A leucine on one helix, ringed by other nonpolar side chains with aspartates just beyond, marks this site on a DUF222 domain-containing protein from Curtobacterium. The binder is a 118-residue nanobody.

Target sequence: MHDPDRPEIVRLRAELDSAREGVVGLGPLDGPHRDRVVADLLAAVLDGAGRAARAAGREAVVAEIRRFADVEVVTSDPSWPAAGVWADLLEAARQAACGTDEPVR

Starting nanobody: QVQLVESGGGLVQPGGSLRLSCAASGFTFSNYRMNWYRQVPGQGLEWVTSINKNGITEYADSVKGRFTVSRDNPKSTVSLQMNSLKPEDTGVYYCMAYRITLTITLHWGQGTQVTVSS

Structure prediction before any mutation:
């Protein structure tokens, strides 16, 4: 039985929310700084999803990640591909929870 | 066609050593940050170590002092020397490469099994 209120899932949700806010706040013109922030966000979502999957199970983590896939990502800078970067981070999180050869569905 | 192929896994007794290797092809290896992750089947991945394009390394606390990551850009390989192995190090070890530009480019290997058991 999956419980979305488990502490480990609540923590993951907060970590994913924070990462989403981080992506939304970036712009394309600060290349090296932006790339460093994206690398930090990638490390954080990989670690968070892996940890949550070890503690609460893969299916609970995948369900939580899917909730974020439906959330619109909007930025004031149309040249910043925030939605694409966010999708890449969510896929990385899924892979950390499931391993690279298991489908998400 | 992008490939990352791990090798060097096996069965080893506690206290033993193994050296893993990851051969890369189909992308410009020298531009990528290289990483090792491990996974007990049915559980989530755990980060082990990373080495950036300039050779700067980072390690998880659980492996510091026992594991050493290195890269050979001309040969497009990354290696993981694992010493003083413990049963807790058992898992499938994955090589992973990423590069960040306007998007995230990330490639995983197929994994190699490491089993540390009496």
């Amino acid at each position: 039985m999956h419980d979305p209120d488990r502490p480990e899932i609540v923590r993951l949700r907060a970590e994913l929310d924070s990462a989403r806010e981080g992506v939304v706040g970036l712009g394309p013109l600060d290349g090296p700084h932006r790339d460093r922030v994206v690398a930090d966000l990638l490390a954080a979502v990989l670690d968070g999803a892996g940890r949550a999957a070890r503690a609460a199970g893969r299916e609970a983590v995948v369900a939580e990640i899917r909730r974020f896939a439906d959330v619109e990502v909007v930025t004031s800078d149309p040249s910043w591909p925030a939605a694409g970067v966010w999708a890449d981070l969510l896929e990385a999180a899924r892979q950390a929870a499931c391993g690279t050869d298991e489908p998400v569905r | 066609q992008v490939q990352l192929v791990e090798s060097g896994g096996g069965l080893v007794q506690p206290g033993g050593s193994l050296r893993l290797s990851c051969a890369a092809s189909g992308f410009t290896f020298s531009n990528y940050r290289m990483n090792w992750y491990r996974q007990v089947p049915g559980q989530g991945l755990e980060w082990v170590t990373s080495i950036n394009k300039n050779g700067i390394t980072e390690y998880a606390d659980s492996v510091k002092g026992r594991f050493t990551v290195s890269r050979d850009n001309p040969k497009s390989t990354v290696s993981l020397q694992m010493n003083s192995l413990k049963p807790e190090d058992t898992g499938v070890y994955y090589c992973m490469a990423y590069r960040i530009t306007l998007t995230i480019t990330l490639h995983w290997g197929q994994g190699t099994q490491v089993t540390v058991s009496s």

All structures and binding effects here are computed estimates that await experimental testing. Numbering runs sequentially along each chain, not by an antibody scheme. Mutations are in the binder's CDR3 loop unless noted, and each variant is built on and compared with the baseline, the best design so far.

## Variant 1

T101I, L102D and T103N replace residues that graze the target's D35, P81 and D88, among others. Is this variant going to bind worse?

Yes, predicted binding is far worse. No reliable complex emerges, perhaps because the new aspartate is unwelcome near the target's acidic residues.

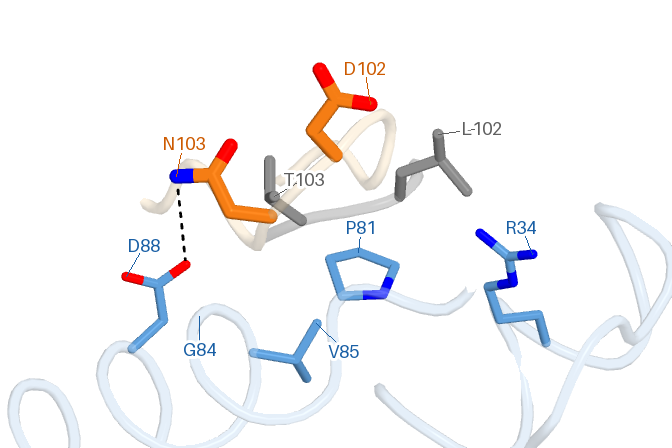
L102D and T103N near target R34, P81 and D88, with old side chains gray, new ones orange and target residues blue. Each close-up shows one of several predicted models, with close polar atoms joined by dashes; the text follows the consensus of the predictions, so the two can differ.

## Variant 2

Binder L102 skims the target's W80, I104 rests against its V38, D88 and L89, and L106 meets its L42. Do L102N, I104M and L106I weaken the interaction?

Yes, the modelled interaction weakens sharply. Flexible methionine may fit less snugly than branched isoleucine at 104.

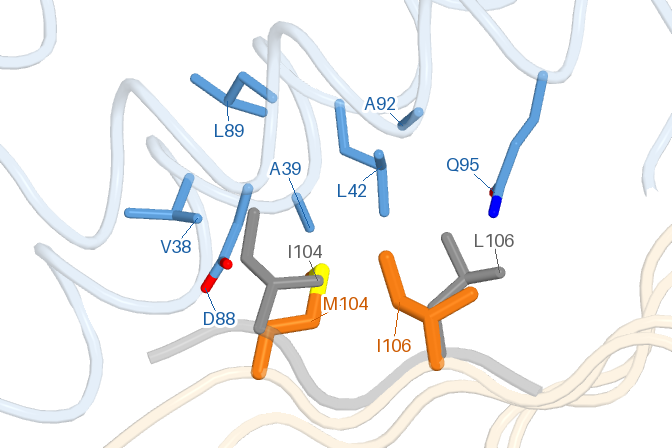
I104M and L106I overlaid on the baseline pose, near target V38, L42 and L89.

## Variant 3

M96F and T101Q alter light contacts with target L46 and D35, while L106H alters the packing against target L42. What happens to the interaction?

It is predicted to loosen greatly. Polar histidine is plausibly a poor partner for leucine, though the bulkier F96 could also contribute.

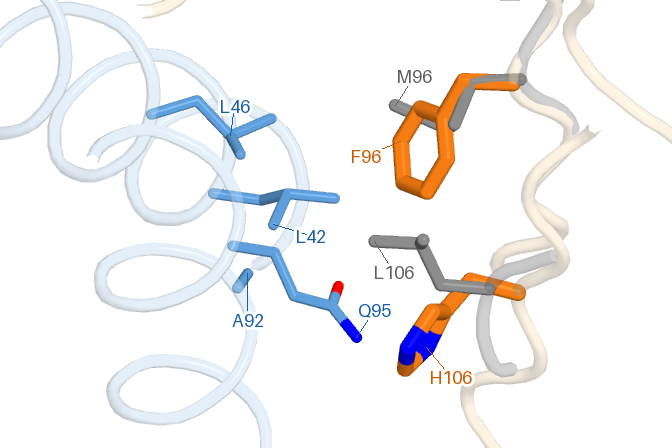
L106H and M96F overlaid on the baseline pose, near target L42 and L46.

## Variant 4

Y98L removes a ring lying against target L42, and L102G and T103S trim residues that brush target V85. Does binding rise?

No, computed binding falls steeply. Losing the ring may cost packing, and glycine may make the loop floppier.

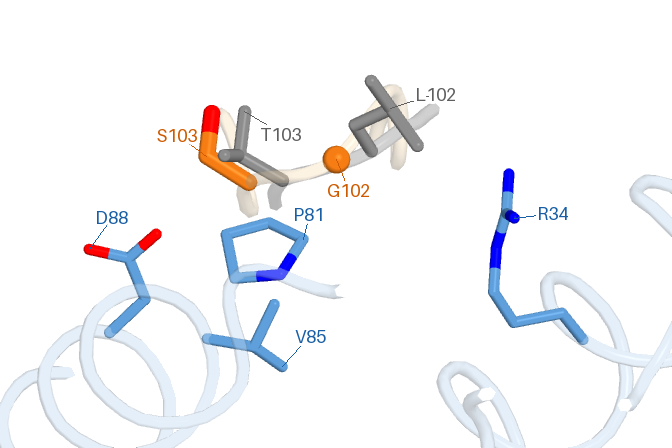
L102G and T103S beside target P81, V85 and D88.

## Variant 5

Y98I, L102Y and I104V change residues facing the target's L42, P81 and L89, respectively. Would this be a step backward?

Yes, predicted binding worsens markedly. Smaller side chains at 98 and 104 may leave the nonpolar patch poorly covered.

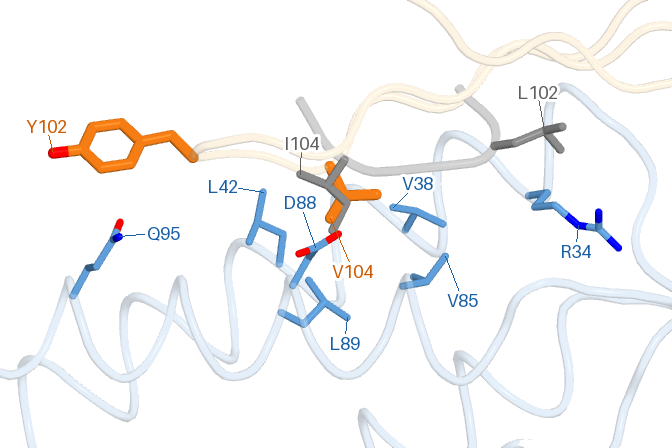
I104V and L102Y beside target R34, V38 and L89.

## Variant 6

L102M and T103N alter glancing contacts with target V85, and I104V shortens the side chain against target V38 and L89. Is the result better, worse or a tie?

Worse, by a wide predicted margin. Valine is only one carbon smaller, which could matter in a close fit, but its effect is not isolated.

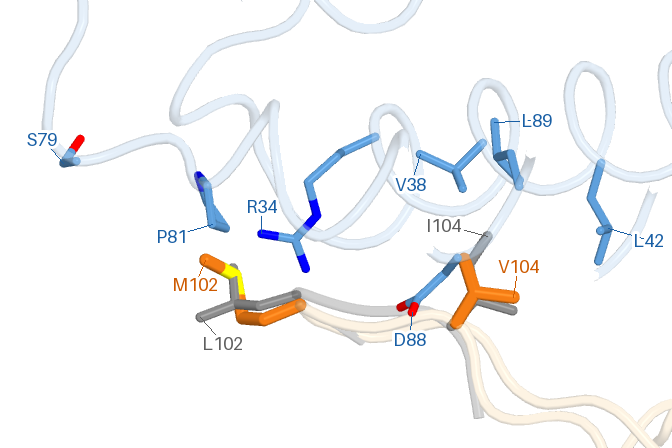
I104V and L102M beside target V38, P81 and L89.

## Variant 7

Binder I100 lies against target D35, V38 and A39, while Y98 and I104 cover target L42 and L89. Is the Y98H, I100Q, I104Y variant going to bind worse?

Yes, it is expected to bind much worse. Each mutation adds polarity over a largely nonpolar surface, a likely mismatch.

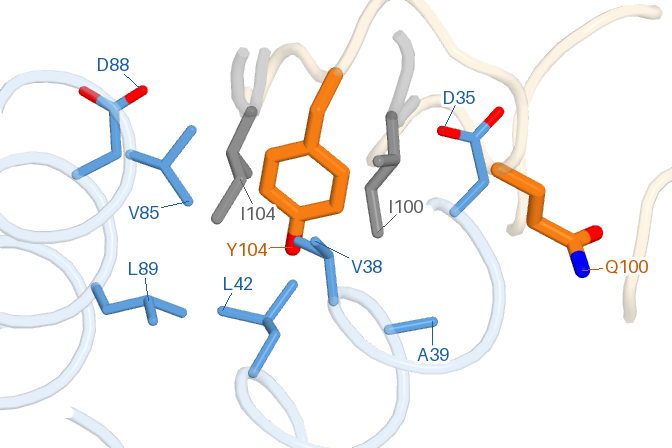
I104Y and I100Q overlaid on the baseline pose, near target D35, V38 and L89.

## Variant 8

L102M and T103M replace residues at the fringe of target V85, and I104Y replaces the isoleucine against target V38 and L89. Do they weaken the interaction?

Yes, the computed interaction is far weaker. Tyrosine may be too bulky for the space between the helices.

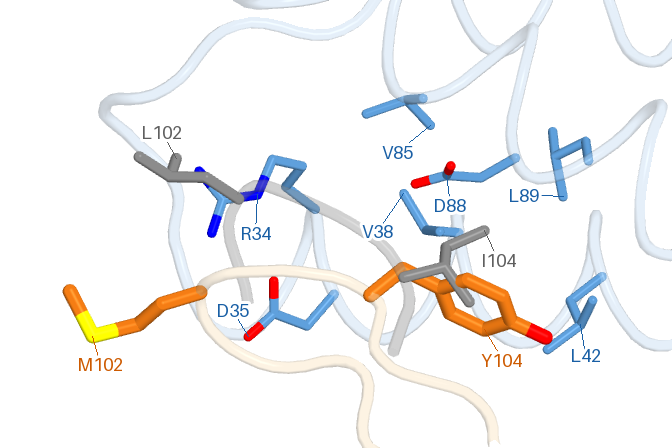
I104Y and L102M overlaid on the baseline pose, near target V38, V85 and L89.

## Variant 9

I100V shortens the residue against target D35, V38 and A39. T101D and L102R replace residues that lightly touch target D35 and target R34, W80, P81 and V85, respectively. What do they do to the interaction?

They tighten it in the prediction, and all three enter the baseline. V100 keeps the same partners. R102 forms a backbone hydrogen bond to target D35 and also bonds to the backbone of target S79. These bonds may outweigh the repulsion between D101 and target D35.

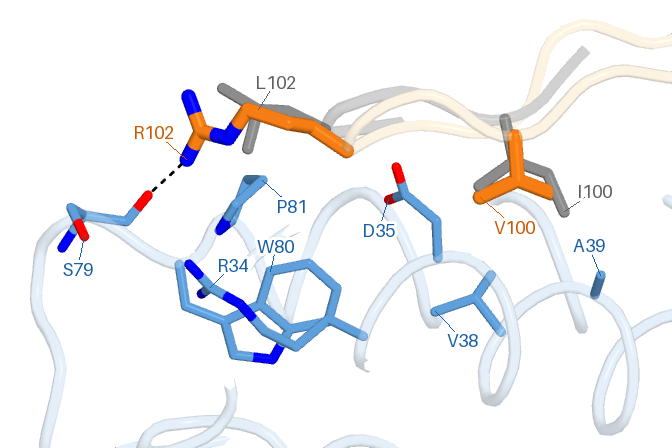
L102R and I100V beside target D35, V38 and S79.

## Variant 10

V100I and I104V change residues that both meet target V38, while T105S changes one with no lasting contact. Does binding rise?

No, predicted binding drops heavily. The starting design accommodates I100, so suspicion falls more on I104V or T105S.

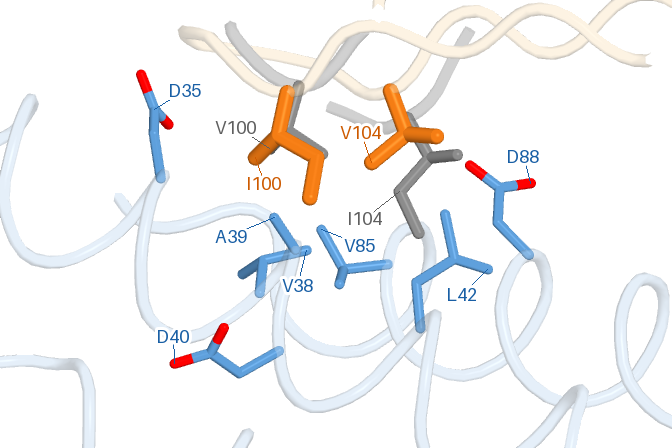
I104V and V100I overlaid on the baseline pose, near target V38, A39 and D88.

## Variant 11

Binder V100 sits against target A39, T103 grazes target P81 and V85, and L106 covers target L42. Would V100I, T103R and L106Q be a step backward?

Yes, a long one for modelled binding. Glutamine's amide probably suits the target's leucine poorly, and arginine may crowd the loop.

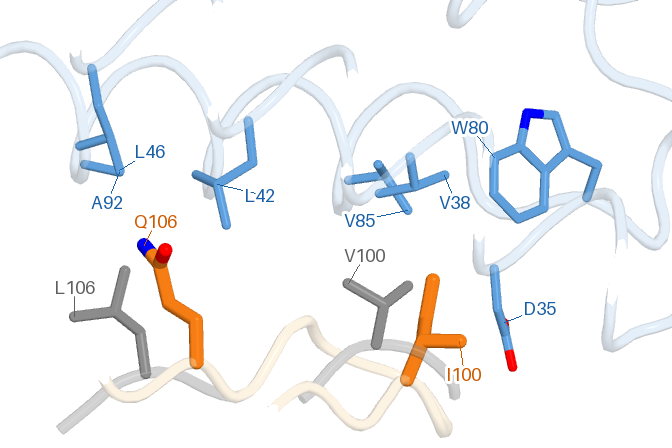
V100I and L106Q beside target V38, L42 and L46.

## Variant 12

D101T and R102L restore the starting residues near target D35 and S79, and L106E replaces a partner of target L42. Is this better, worse or a tie?

Much worse, by prediction. Leucine cannot make arginine's side-chain hydrogen bond, and burying glutamate against the target is probably costly.

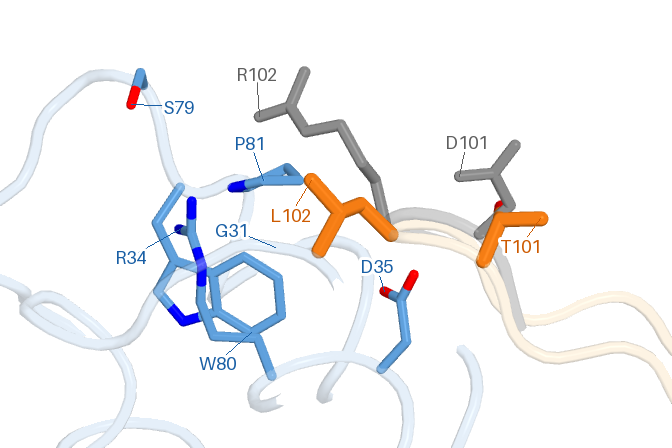
R102L and D101T overlaid on the baseline pose, near target D35, S79 and P81.

## Variant 13

E58Y changes a CDR2 residue with no persistent target contact, while V100I and I104V change partners of target V38. Is this variant going to bind worse?

Yes, computed binding is far poorer. The pair shared with variant 10 is the likelier cause: added bulk at 100 apparently cannot replace bulk lost at 104.

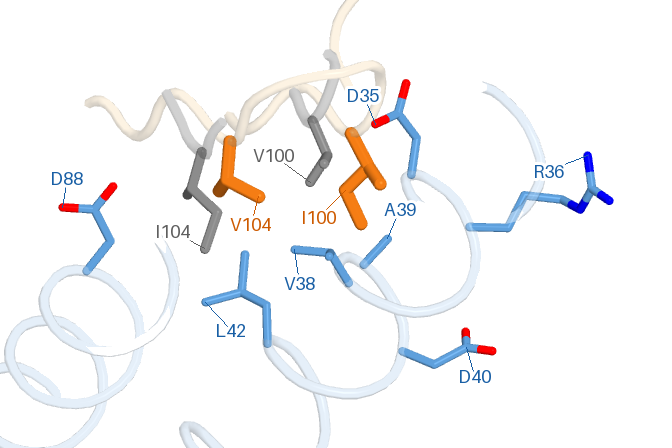
V100I and I104V overlaid on the baseline pose, near target D35, V38 and D88.

## Variant 14

Y98F removes a hydroxyl from the ring on target L42, R102G removes the side chain reaching target S79, and I104F enlarges the one against target L89. Do they weaken the interaction?

Yes, severely in the model. Even a nonpolar ring may fit badly at 104, though losing arginine could also explain this.

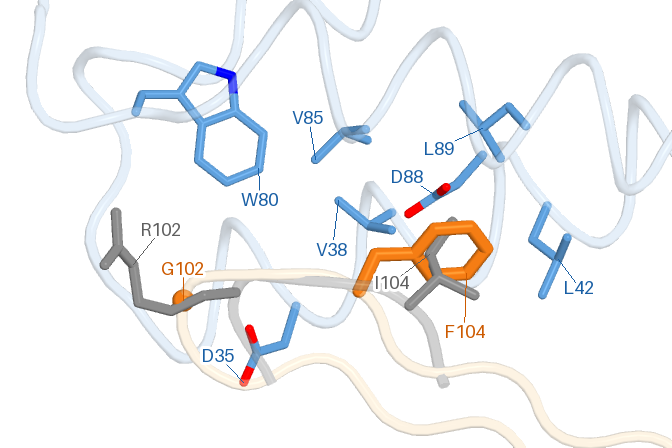
I104F and R102G beside target D35, V38 and L89.

## Variant 15

D101F removes the negative charge beside target D35, R102Y replaces the arginine bonded to target D35 and S79, and L106N replaces the leucine on target L42. What becomes of the interaction?

It loosens drastically in the prediction. Any relief of repulsion seems outweighed by losing arginine or nonpolar packing at 106.

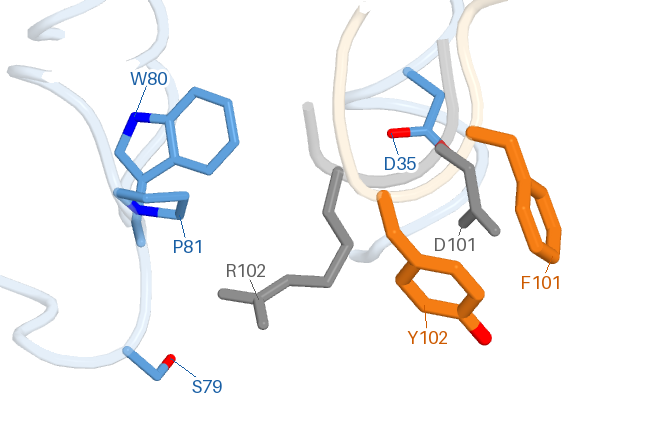
R102Y and D101F overlaid on the baseline pose, near target D35, S79 and W80.

## Variant 16

D101K reverses the charge beside target D35, R102K shortens the side chain reaching target S79, and L106I reshapes the one on target L42. Does binding rise?

Yes, predicted binding rises, and all three join the baseline. K101 just brushes target D35, with the like-charge pairing gone. K102 keeps the backbone hydrogen bond to target D35 and trades the bond to target S79 for packing against target P81. I106 still covers target L42. Better charge matching is a plausible reason, though no mutation is tested alone.

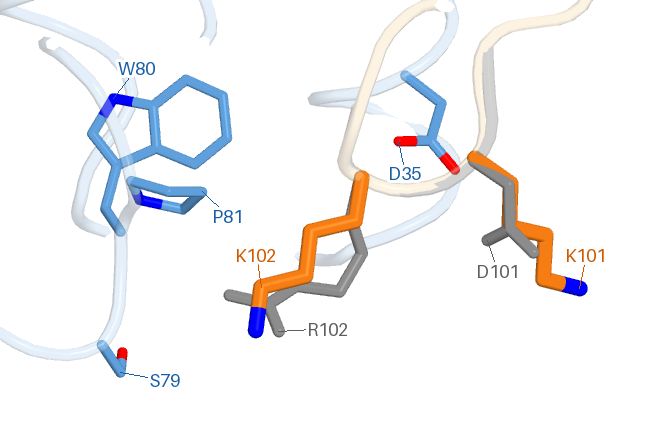
R102K and D101K beside target D35, S79 and P81.

## Variant 17

V100I and I104V alter the packing around target V38, and K101T removes the positive charge near target D35. Would this be a step backward?

Yes, expected binding worsens greatly. The V100I and I104V pair again accompanies a loss, suggesting that each position needs its own shape.

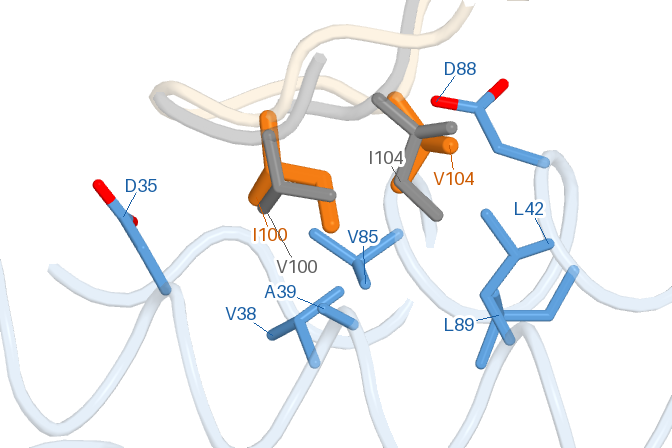
I104V and V100I beside target V38, A39 and L89.

## Variant 18

Y98I, K101L and I104S replace residues that meet target L42, skim target D35 and press against target L89, respectively. Is the variant better, worse or a tie?

Far worse, as computed. Small, polar serine probably cannot fill isoleucine's place, but the placement is too uncertain for contacts to confirm this.

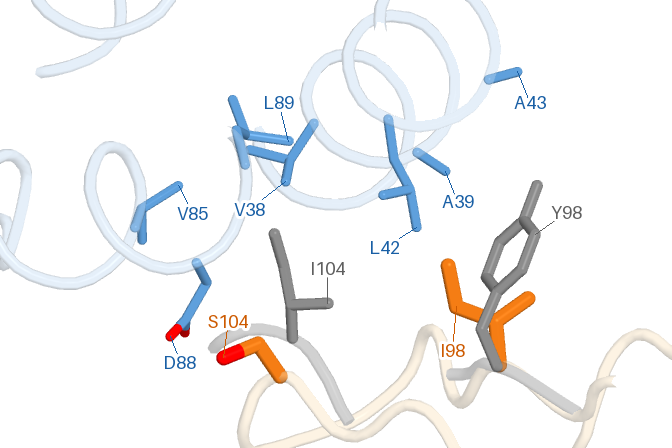
I104S and Y98I overlaid on the baseline pose, near target V38, L42 and L89.

## Variant 19

Y98E and I106V change the partners of target L42, and V100Y enlarges the residue against target D35, V38 and A39. Is this variant going to bind worse?

Yes, predicted binding is much worse. Charge at 98, crowding at 100 and thinner packing at 106 could each contribute.

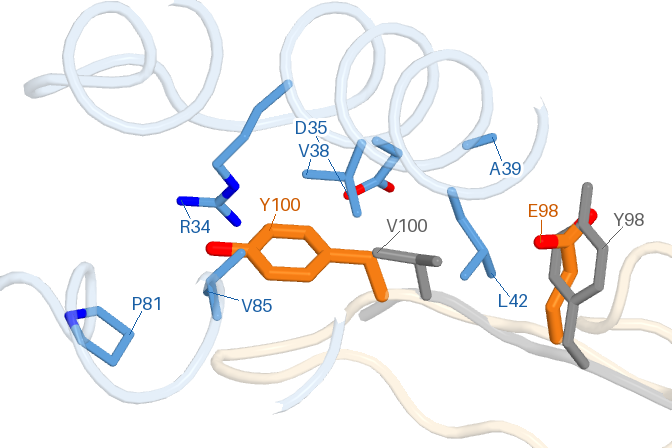
V100Y and Y98E beside target V38, A39 and L42.

## The resulting design

Variant 16 is the best overall, predicted to bind far better than the start, with a confidently modelled interface. It carries I100V, T101K, L102K and L106I.

Final sequence: QVQLVESGGGLVQPGGSLRLSCAASGFTFSNYRMNWYRQVPGQGLEWVTSINKNGITEYADSVKGRFTVSRDNPKSTVSLQMNSLKPEDTGVYYCMAYRVKKTITIHWGQGTQVTVSS

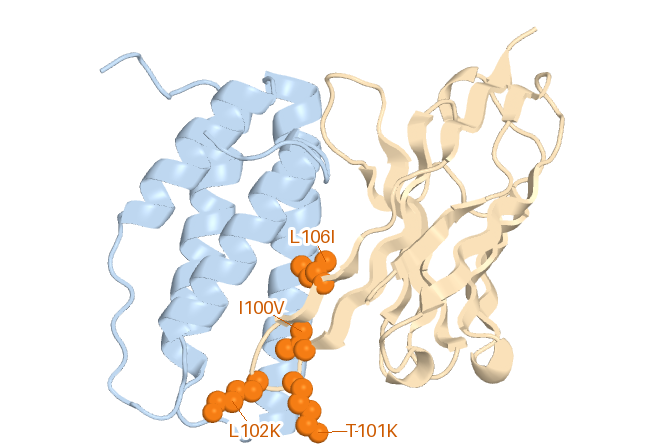
The final complex, with the target pale blue, the binder pale orange and side chains that differ from the start as orange spheres.

## What this target wants

The predictions favor a closely fitted hydrophobic CDR3 face: tyrosine at 98 and isoleucine or leucine at 106 against target L42, compact valine at 100 against target V38 and A39, and isoleucine at 104 against target V38, D88 and L89. Near target D35 they favor positive charge, with lysine or arginine at 102. Position 101 accepts either charge, though the best design has lysine.

The unmutated framework also contributes. Binder G42 hydrogen-bonds to target R58, L45 to target R54 and A96, and W108 to target Q95, while binder E46 leans on target R54.

The predictions disfavor replacing Y98 or I104, even conservatively, putting polar residues at 106, and putting polar or aromatic ones at 100. Changes to T103 and neutral or acidic replacements at 102 likewise appear only in losing variants. Those variants all combine mutations and lack a reliable pose, so these cautions are inferences from recurring patterns.